The target is 3-oxoacyl-[acyl-carrier protein] reductase from Hydrogenibacillus schlegelii.

Target sequence: MGLARVMARELGPYNITVNCIAPGFLPTPGVLENMPDAGERRHDLIKNQAIQRPQEIGDFADAVVFLASDDARFITGQTLIVDGGMYFH

Starting minibinder sequence: SLKRAIERALQGGGPVITRIMPDGRLVVIDVLLPEPDPEARRDEERRFREAMTELKSVVLSAKSPEDLKRRALRLFRSKAFSNAVVQIQ

In silico complex, binder last:
Amino acid sequence: MGLARVMARELGPYNITVNCIAPGFLPTPGVLENMPDAGERRHDLIKNQAIQRPQEIGDFADAVVFLASDDARFITGQTLIVDGGMYFH
Amino acid sequence: SLKRAIERALQGGGPVITRIMPDGRLVVIDVLLPEPDPEARRDEERRFREAMTELKSVVLSAKSPEDLKRRALRLFRSKAFSNAVVQIQ
């Protein structure tokens, strides 16, 4: 997280924005292959989210698209957590 | 599409997503996927820092926007960023 801020300060004068982004629970193929009870565990994790539905890869990808868009031109040095409100305790 | 490219990259691990905007701004997004091994996380952070240092050198030495784009793309296709999503404006 601090790495994005340091890099953003160094690279900003060269018209480079640097941000970090992190998902909540995403059922990637690797996770699904290694978690036979993924459905039950996902259900338990959803209870701890403010947005109480399963996160999909598209939910996360849409946020990445925003950060890569012209609309994010003044956002740099930030870390965005896209997890449906799970980790803000 | 950019969204589908991002979704594919997420299947391959911790991608760095870069984009060169029509106005010349370079976008760098570091996707922080779960990594429970602290040593692997430190290695990822080191590789990202090294890549950003090289990117600064590319920006300073680039002869044209096309040269910048070509060299930045080559940098992010290196072994350190094997699953990076690279966009061309």

All structures and effects described here were predicted by computation, and none was measured in an experiment.

## Candidate 1: positions 24 and 31

When G24->T/V31->F was modeled in the starting binder, the complex was strongly destabilized. Both positions lie in the binder's second strand, which pairs with a target strand. Position 24 only grazed target N15 before and after. F31 kept valine's contacts with target I21 and F60 and added V64, but binder R19 lost its hydrogen bond to the backbone of target A68. The ring may have been too bulky, though losing glycine's flexibility could also have been responsible.

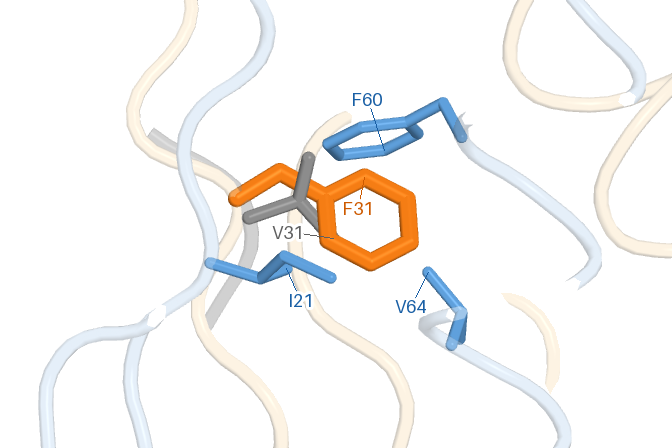
V31->F beside target I21, F60 and V64, with the old side chain in gray, the new one in orange and target residues in blue. Each close-up shows one of several predicted models, with close polar atoms joined by dashes; a bond that most other predictions lack is treated as absent in the text.

## Candidate 2: positions 18 and 31

With T18->I/V31->L, recognition of the target was predicted to improve. Position 18, in the first strand, made no steady target contact either way. L31 kept target F60 and traded I21 for V64, while binder R25 gained a salt bridge to target D70. Leucine may suit this hydrophobic patch, but isoleucine could also have helped by favoring the strand. This candidate became the incumbent, and both substitutions were carried forward.

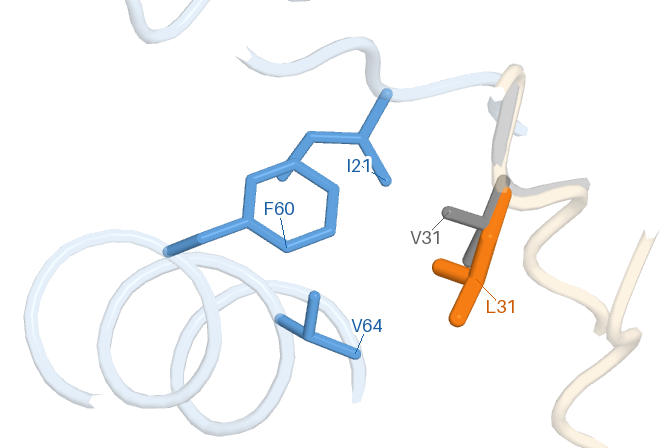
V31->L with target I21, F60 and V64.

## Candidate 3: position 49

For predicted binding, R49->K was neutral. In the binder's second helix, lysine lay against target L3 and M7 just as arginine had. Both have a long aliphatic stem and a positive tip, which probably made them interchangeable. The incumbent kept R49.

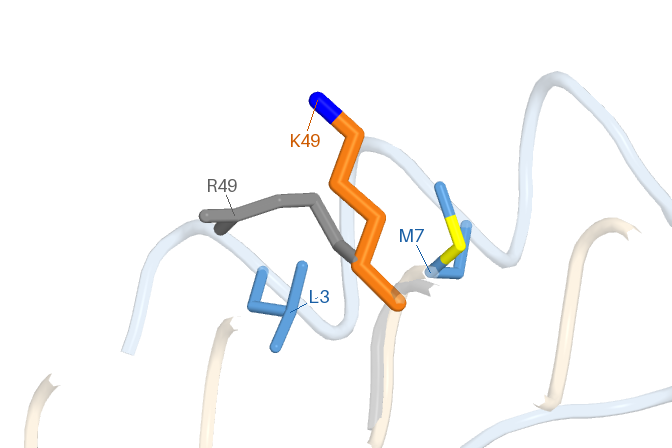
R49->K with target L3 and M7.

## Candidate 4: positions 3 and 48

Carrying K3->Q/F48->G, the binder was predicted to interact far more weakly than the incumbent, and it could not be placed reliably. K3, in the first helix, had touched target A61 and formed a salt bridge with D62. F48, in the second helix, had covered target L3 and V18. Glutamine removes the charge, while glycine removes the ring and tends to loosen a helix, so either could have been costly.

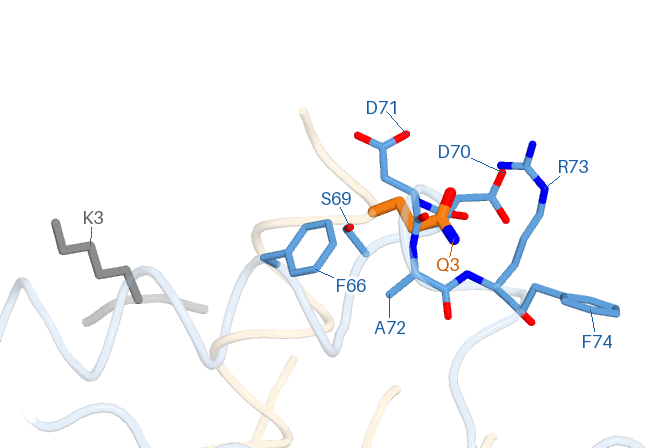
K3->Q with the variant laid onto the earlier design's pose, showing target F66, S69, D70, R73 and their neighbors.

## Candidate 5: positions 17 and 32

Modeling I17->N/L32->W left the complex much less stable. First-strand I17 had only brushed target V64, and asparagine made no steady contact. In the loop after the second strand, W32 preserved leucine's contacts with target C20 and A22 and its backbone pairing with I21, and also reached M1. Elsewhere, binder R25 lost its salt bridge and binder F48 lost target V18. Tryptophan may have shifted the fit, or asparagine may have weakened the binder's own fold.

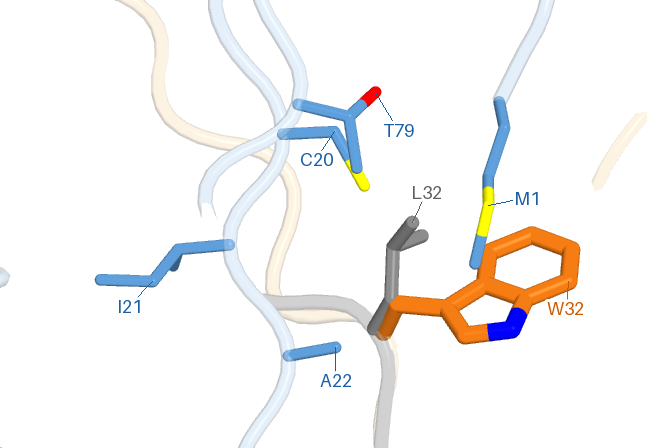
L32->W among target M1, C20, I21, A22 and T79.

## Candidate 6: positions 16 and 49

V16->F/R49->M was expected to make recognition deteriorate sharply. Position 16, in the first strand, had no lasting target contact as either residue, and M49 still met target L3 and M7. Binder R25 lost its salt bridge and binder M52 lost target V18, although other contacts formed. The contacts at the substituted positions did not explain the drop.

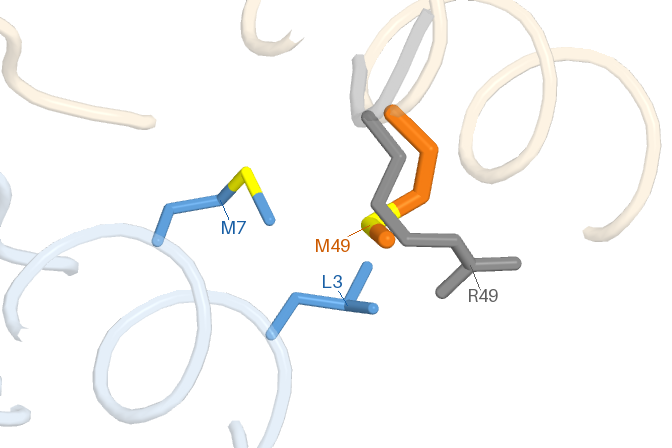
R49->M with target L3 and M7.

## Candidate 7: positions 31 and 56

For binding to the target, L31->N/K56->E was computed to be highly detrimental, and no dependable binding mode emerged. L31 had rested on target F60 and V64, a poor setting for a polar amide. K56, in the second helix, had lain along target L11 and Y14 and formed a salt bridge with E10. Glutamate would probably repel that partner, but the two effects could not be separated.

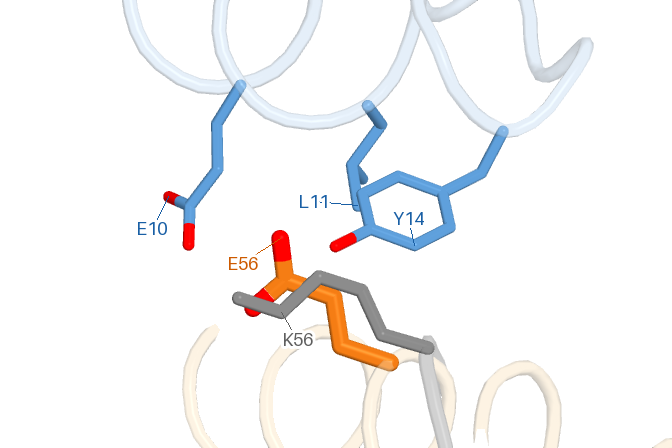
K56->E near target E10, L11 and Y14, with the variant laid onto the earlier design's pose.

## Candidate 8: positions 19 and 26

With R19->F/L26->A, the modeled interaction fell far below the incumbent's, and the binder's position became uncertain. First-strand R19 had touched target A68 and hydrogen-bonded to its backbone, a bond phenylalanine's side chain cannot make. Second-strand L26 had paired through its backbone with target N15 and T17 while its side chain covered I16. Alanine could in principle keep the pairing but would offer much less cover.

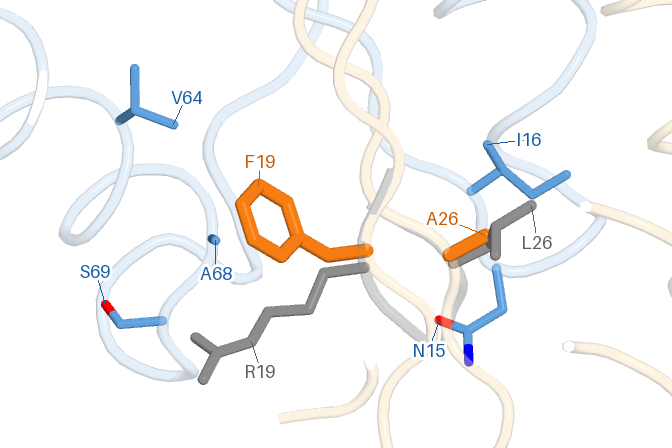
L26->A and R19->F with target N15, I16, V64, A68 and S69.

## Candidate 9: positions 21 and 29

When M21->P/I29->H was modeled, the complex was severely destabilized and had no well-defined arrangement. M21 had leaned on target D70 from the first strand, and second-strand I29 had sat among target I21, V64, L67 and A68. Proline lacks a backbone NH and may have disrupted the binder's sheet. Histidine would also have brought a polar ring into a hydrophobic site.

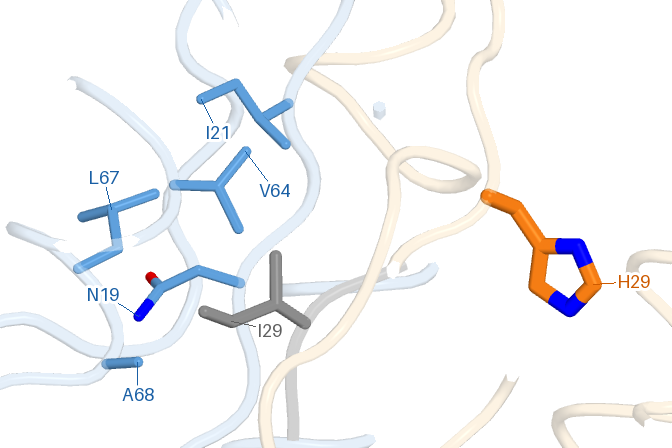
I29->H among target N19, I21, V64, L67 and A68, with the variant laid onto the earlier design's pose.

## Candidate 10: positions 6 and 26

Under I6->M/L26->R, predicted recognition worsened greatly, with no trustworthy placement of the binder. I6 had held the first helix against target A61 and V64, and L26 had covered target I16. Methionine is hydrophobic but more flexible than isoleucine, while arginine brings charge to a nonpolar contact. The latter seemed the harsher change, though neither was tested alone.

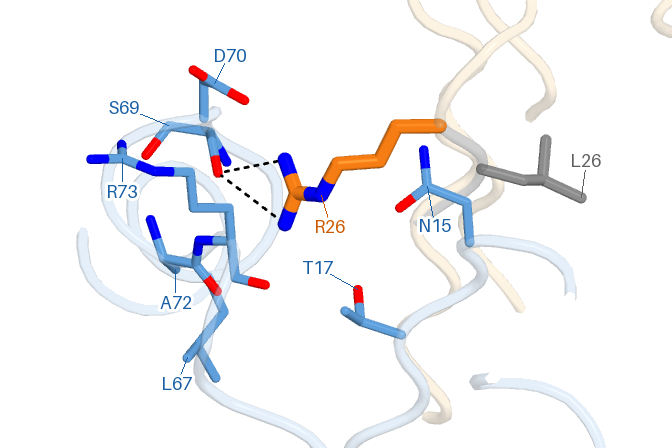
L26->R with target N15, T17, L67, S69, D70, A72 and R73.

## Candidate 11: position 29

I29->V was neutral for modeled binding. The shorter side chain kept target I21, L67 and A68 but no longer reached V64, and binder L31 picked up target I21. Binder R25 also lost a hydrogen bond to target T17. The hydrophobic patch apparently tolerated a slightly smaller residue, and the incumbent stayed as it was.

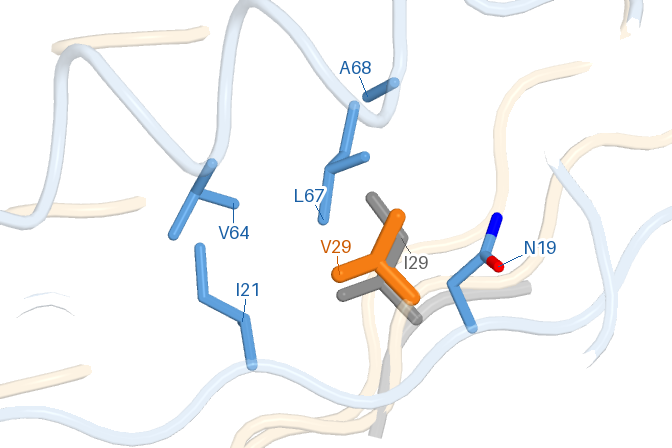
I29->V with target N19, I21, V64, L67 and A68.

## Candidate 12: position 19

Carrying R19->V alone, the binder formed a far weaker predicted interaction than the incumbent. It settled in a different pose, with V19 against target V18 and arginine's hydrogen bond to the backbone of target A68 gone. This suggested that arginine's reach and hydrogen-bonding tip helped set the binder's orientation. Phenylalanine, tried earlier, lacked such a tip too.

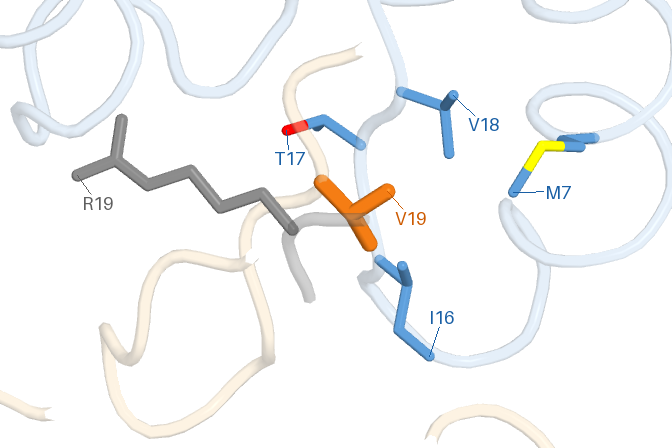
R19->V with the old binder laid onto the new pose, showing target M7, I16, T17 and V18.

## Candidate 13: position 29

When I29->L was modeled, the complex was essentially unaffected. Leucine retained target V64, L67 and A68 and exchanged I21 for N19. Together with the valine result, this implied that an aliphatic side chain mattered more here than its exact branching. The substitution was not kept.

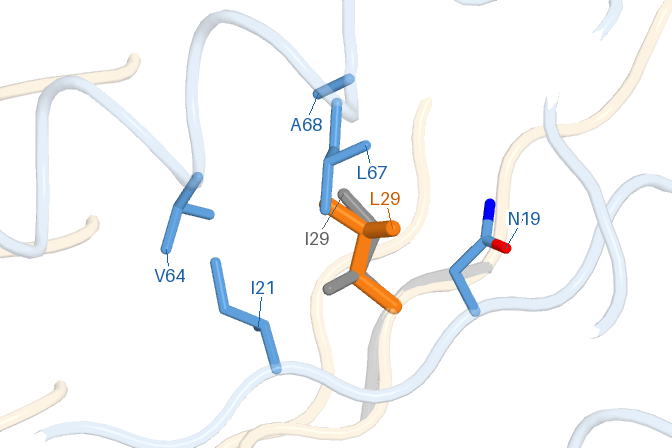
I29->L with target N19, I21, V64, L67 and A68.

## Candidate 14: position 23

With D23->E, recognition was expected to continue much as before. This residue, in the loop between the binder's strands, stayed close to the like-charged target D70, while binder G24 gained a backbone hydrogen bond to target N15. Lengthening the side chain presumably left any repulsion in place. The incumbent kept D23.

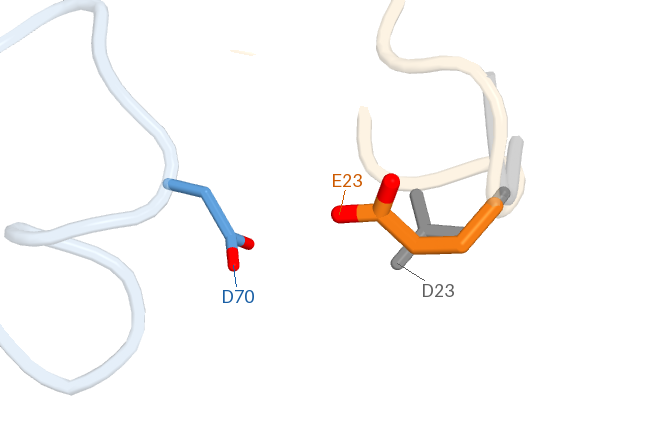
D23->E next to target D70.

## Candidate 15: position 30

For binding to the target, D30->Y was predicted to be beneficial. Tyrosine preserved this second-strand position's backbone hydrogen bonds with target N19 and I21 and its contact with C20, and it also reached target L3. Replacing a short, charged side chain with an aromatic ring probably covered this nonpolar surface better. In the second helix, binder T53 gained a hydrogen bond to target E10 and binder L55 met target I16, though binder R25 lost its bond to target T17. This became the incumbent, carrying Y30 along with I18 and L31.

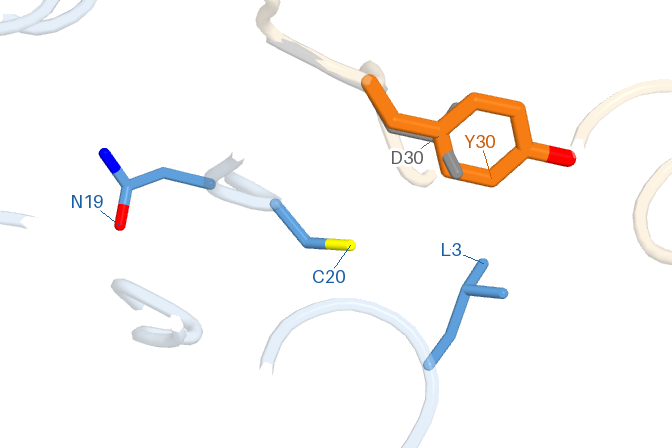
D30->Y with target L3, N19 and C20.

## Candidate 16: position 29

Carrying I29->V, now alongside Y30, the binder roughly matched the incumbent in predicted binding. Valine kept target L67 and A68 and touched I21 in place of V64, while binder R25 lost contact with target R73. The site's tolerance thus held in the new background, and I29 was retained.

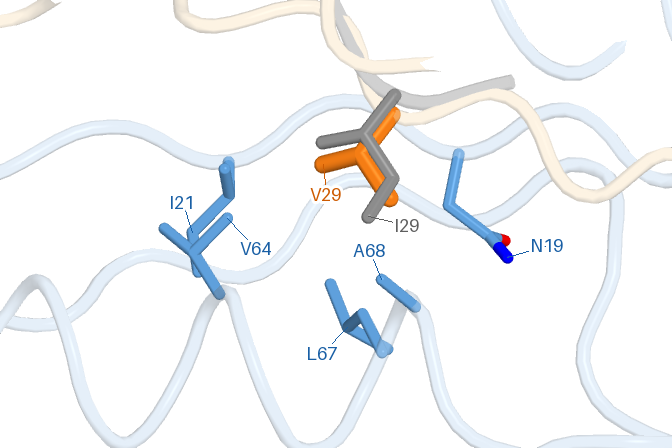
I29->V beside target N19, I21, V64, L67 and A68.

## Candidate 17: positions 26 and 30

Modeling L26->R/Y30->L destabilized the complex substantially. R26 took over binder R25's contacts with target N15, D70 and R73, while binder V27 inherited L26's backbone pairing and its contact with target I16. L30 left target L3 and C20 for N19, V64, L67 and A68, largely the site of binder I29. The strand thus appeared to have slipped by one residue. Arginine may have favored the acidic D70 over the nonpolar I16, but tyrosine's removal could also have contributed.

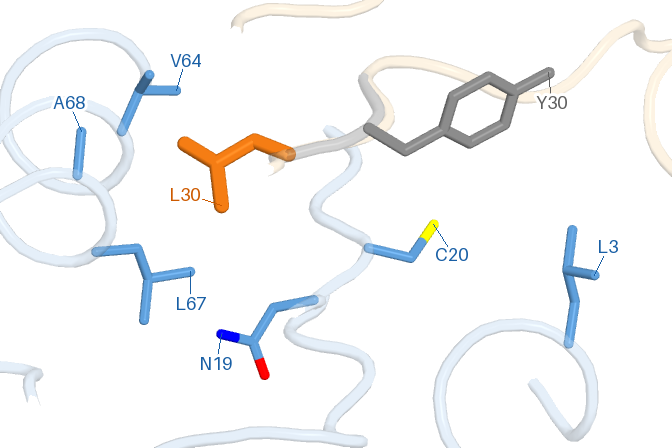
Y30->L with target L3, N19, C20, V64, L67 and A68.

## Candidate 18: position 7

With E7->K, predicted recognition continued about unaltered. Both residues touched target I57 from the binder's first helix. Since reversing the charge made little difference, the contact probably relied on the aliphatic part of the side chain. The incumbent kept E7.

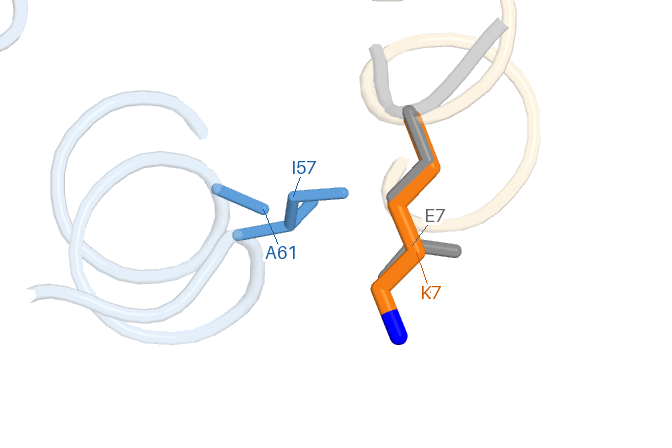
E7->K with target I57 and A61.

## What the predictions favor

The best design overall was candidate 15, which differed from the start by T18->I/D30->Y/V31->L. Its interface was modeled with confidence, and its predicted binding was far better than that of the starting binder.

Final sequence: SLKRAIERALQGGGPVIIRIMPDGRLVVIYLLLPEPDPEARRDEERRFREAMTELKSVVLSAKSPEDLKRRALRLFRSKAFSNAVVQIQ

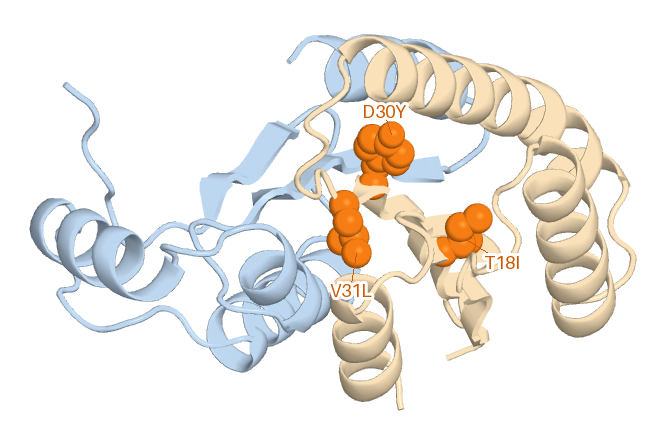
The whole final complex, with the target in pale blue, the binder in pale orange and side chains that differ from the start as orange spheres.

The predictions favor a binder that extends the target's sheet, with binder positions 26, 28, 30 and 32 pairing through their backbones along target N15 to I21. Their side chains are best kept hydrophobic, with leucine at 26 over target I16 and tyrosine at 30 over target L3 and C20. Y30 was the only gain traced to a single substitution. On the strand's other face, target F60, V64, L67 and A68 appear to suit aliphatic residues: isoleucine, valine or leucine at binder position 29, and leucine at 31, although L31 arrived together with I18.

The helices cover the nonpolar surface on either side, with binder I6 and L10 against target F60, A61 and V64, and binder F48 and M52 against target L3, M7, L11 and V18. Around them, the models favor keeping binder R19 for its hydrogen bond to the backbone of target A68. The best design also paired binder K3, R25 and K56 with target D62, D70 and E10, respectively, though these salt bridges were not tested individually. Lysine at 7 or 49 and glutamate at 23 made little predicted difference.

The clearest thing to avoid is losing R19. Other warnings come from paired substitutions and are less certain: charged or tiny residues at 26, polar ones at 29 or 31, large rings at 31 or 32, proline at 21, glycine at 48 and an acid at 56. Substitutions at 16, 17 and 24, which had little or no contact with the target, also appeared in much poorer candidates, so the predictions favor care with the binder's own fold as well.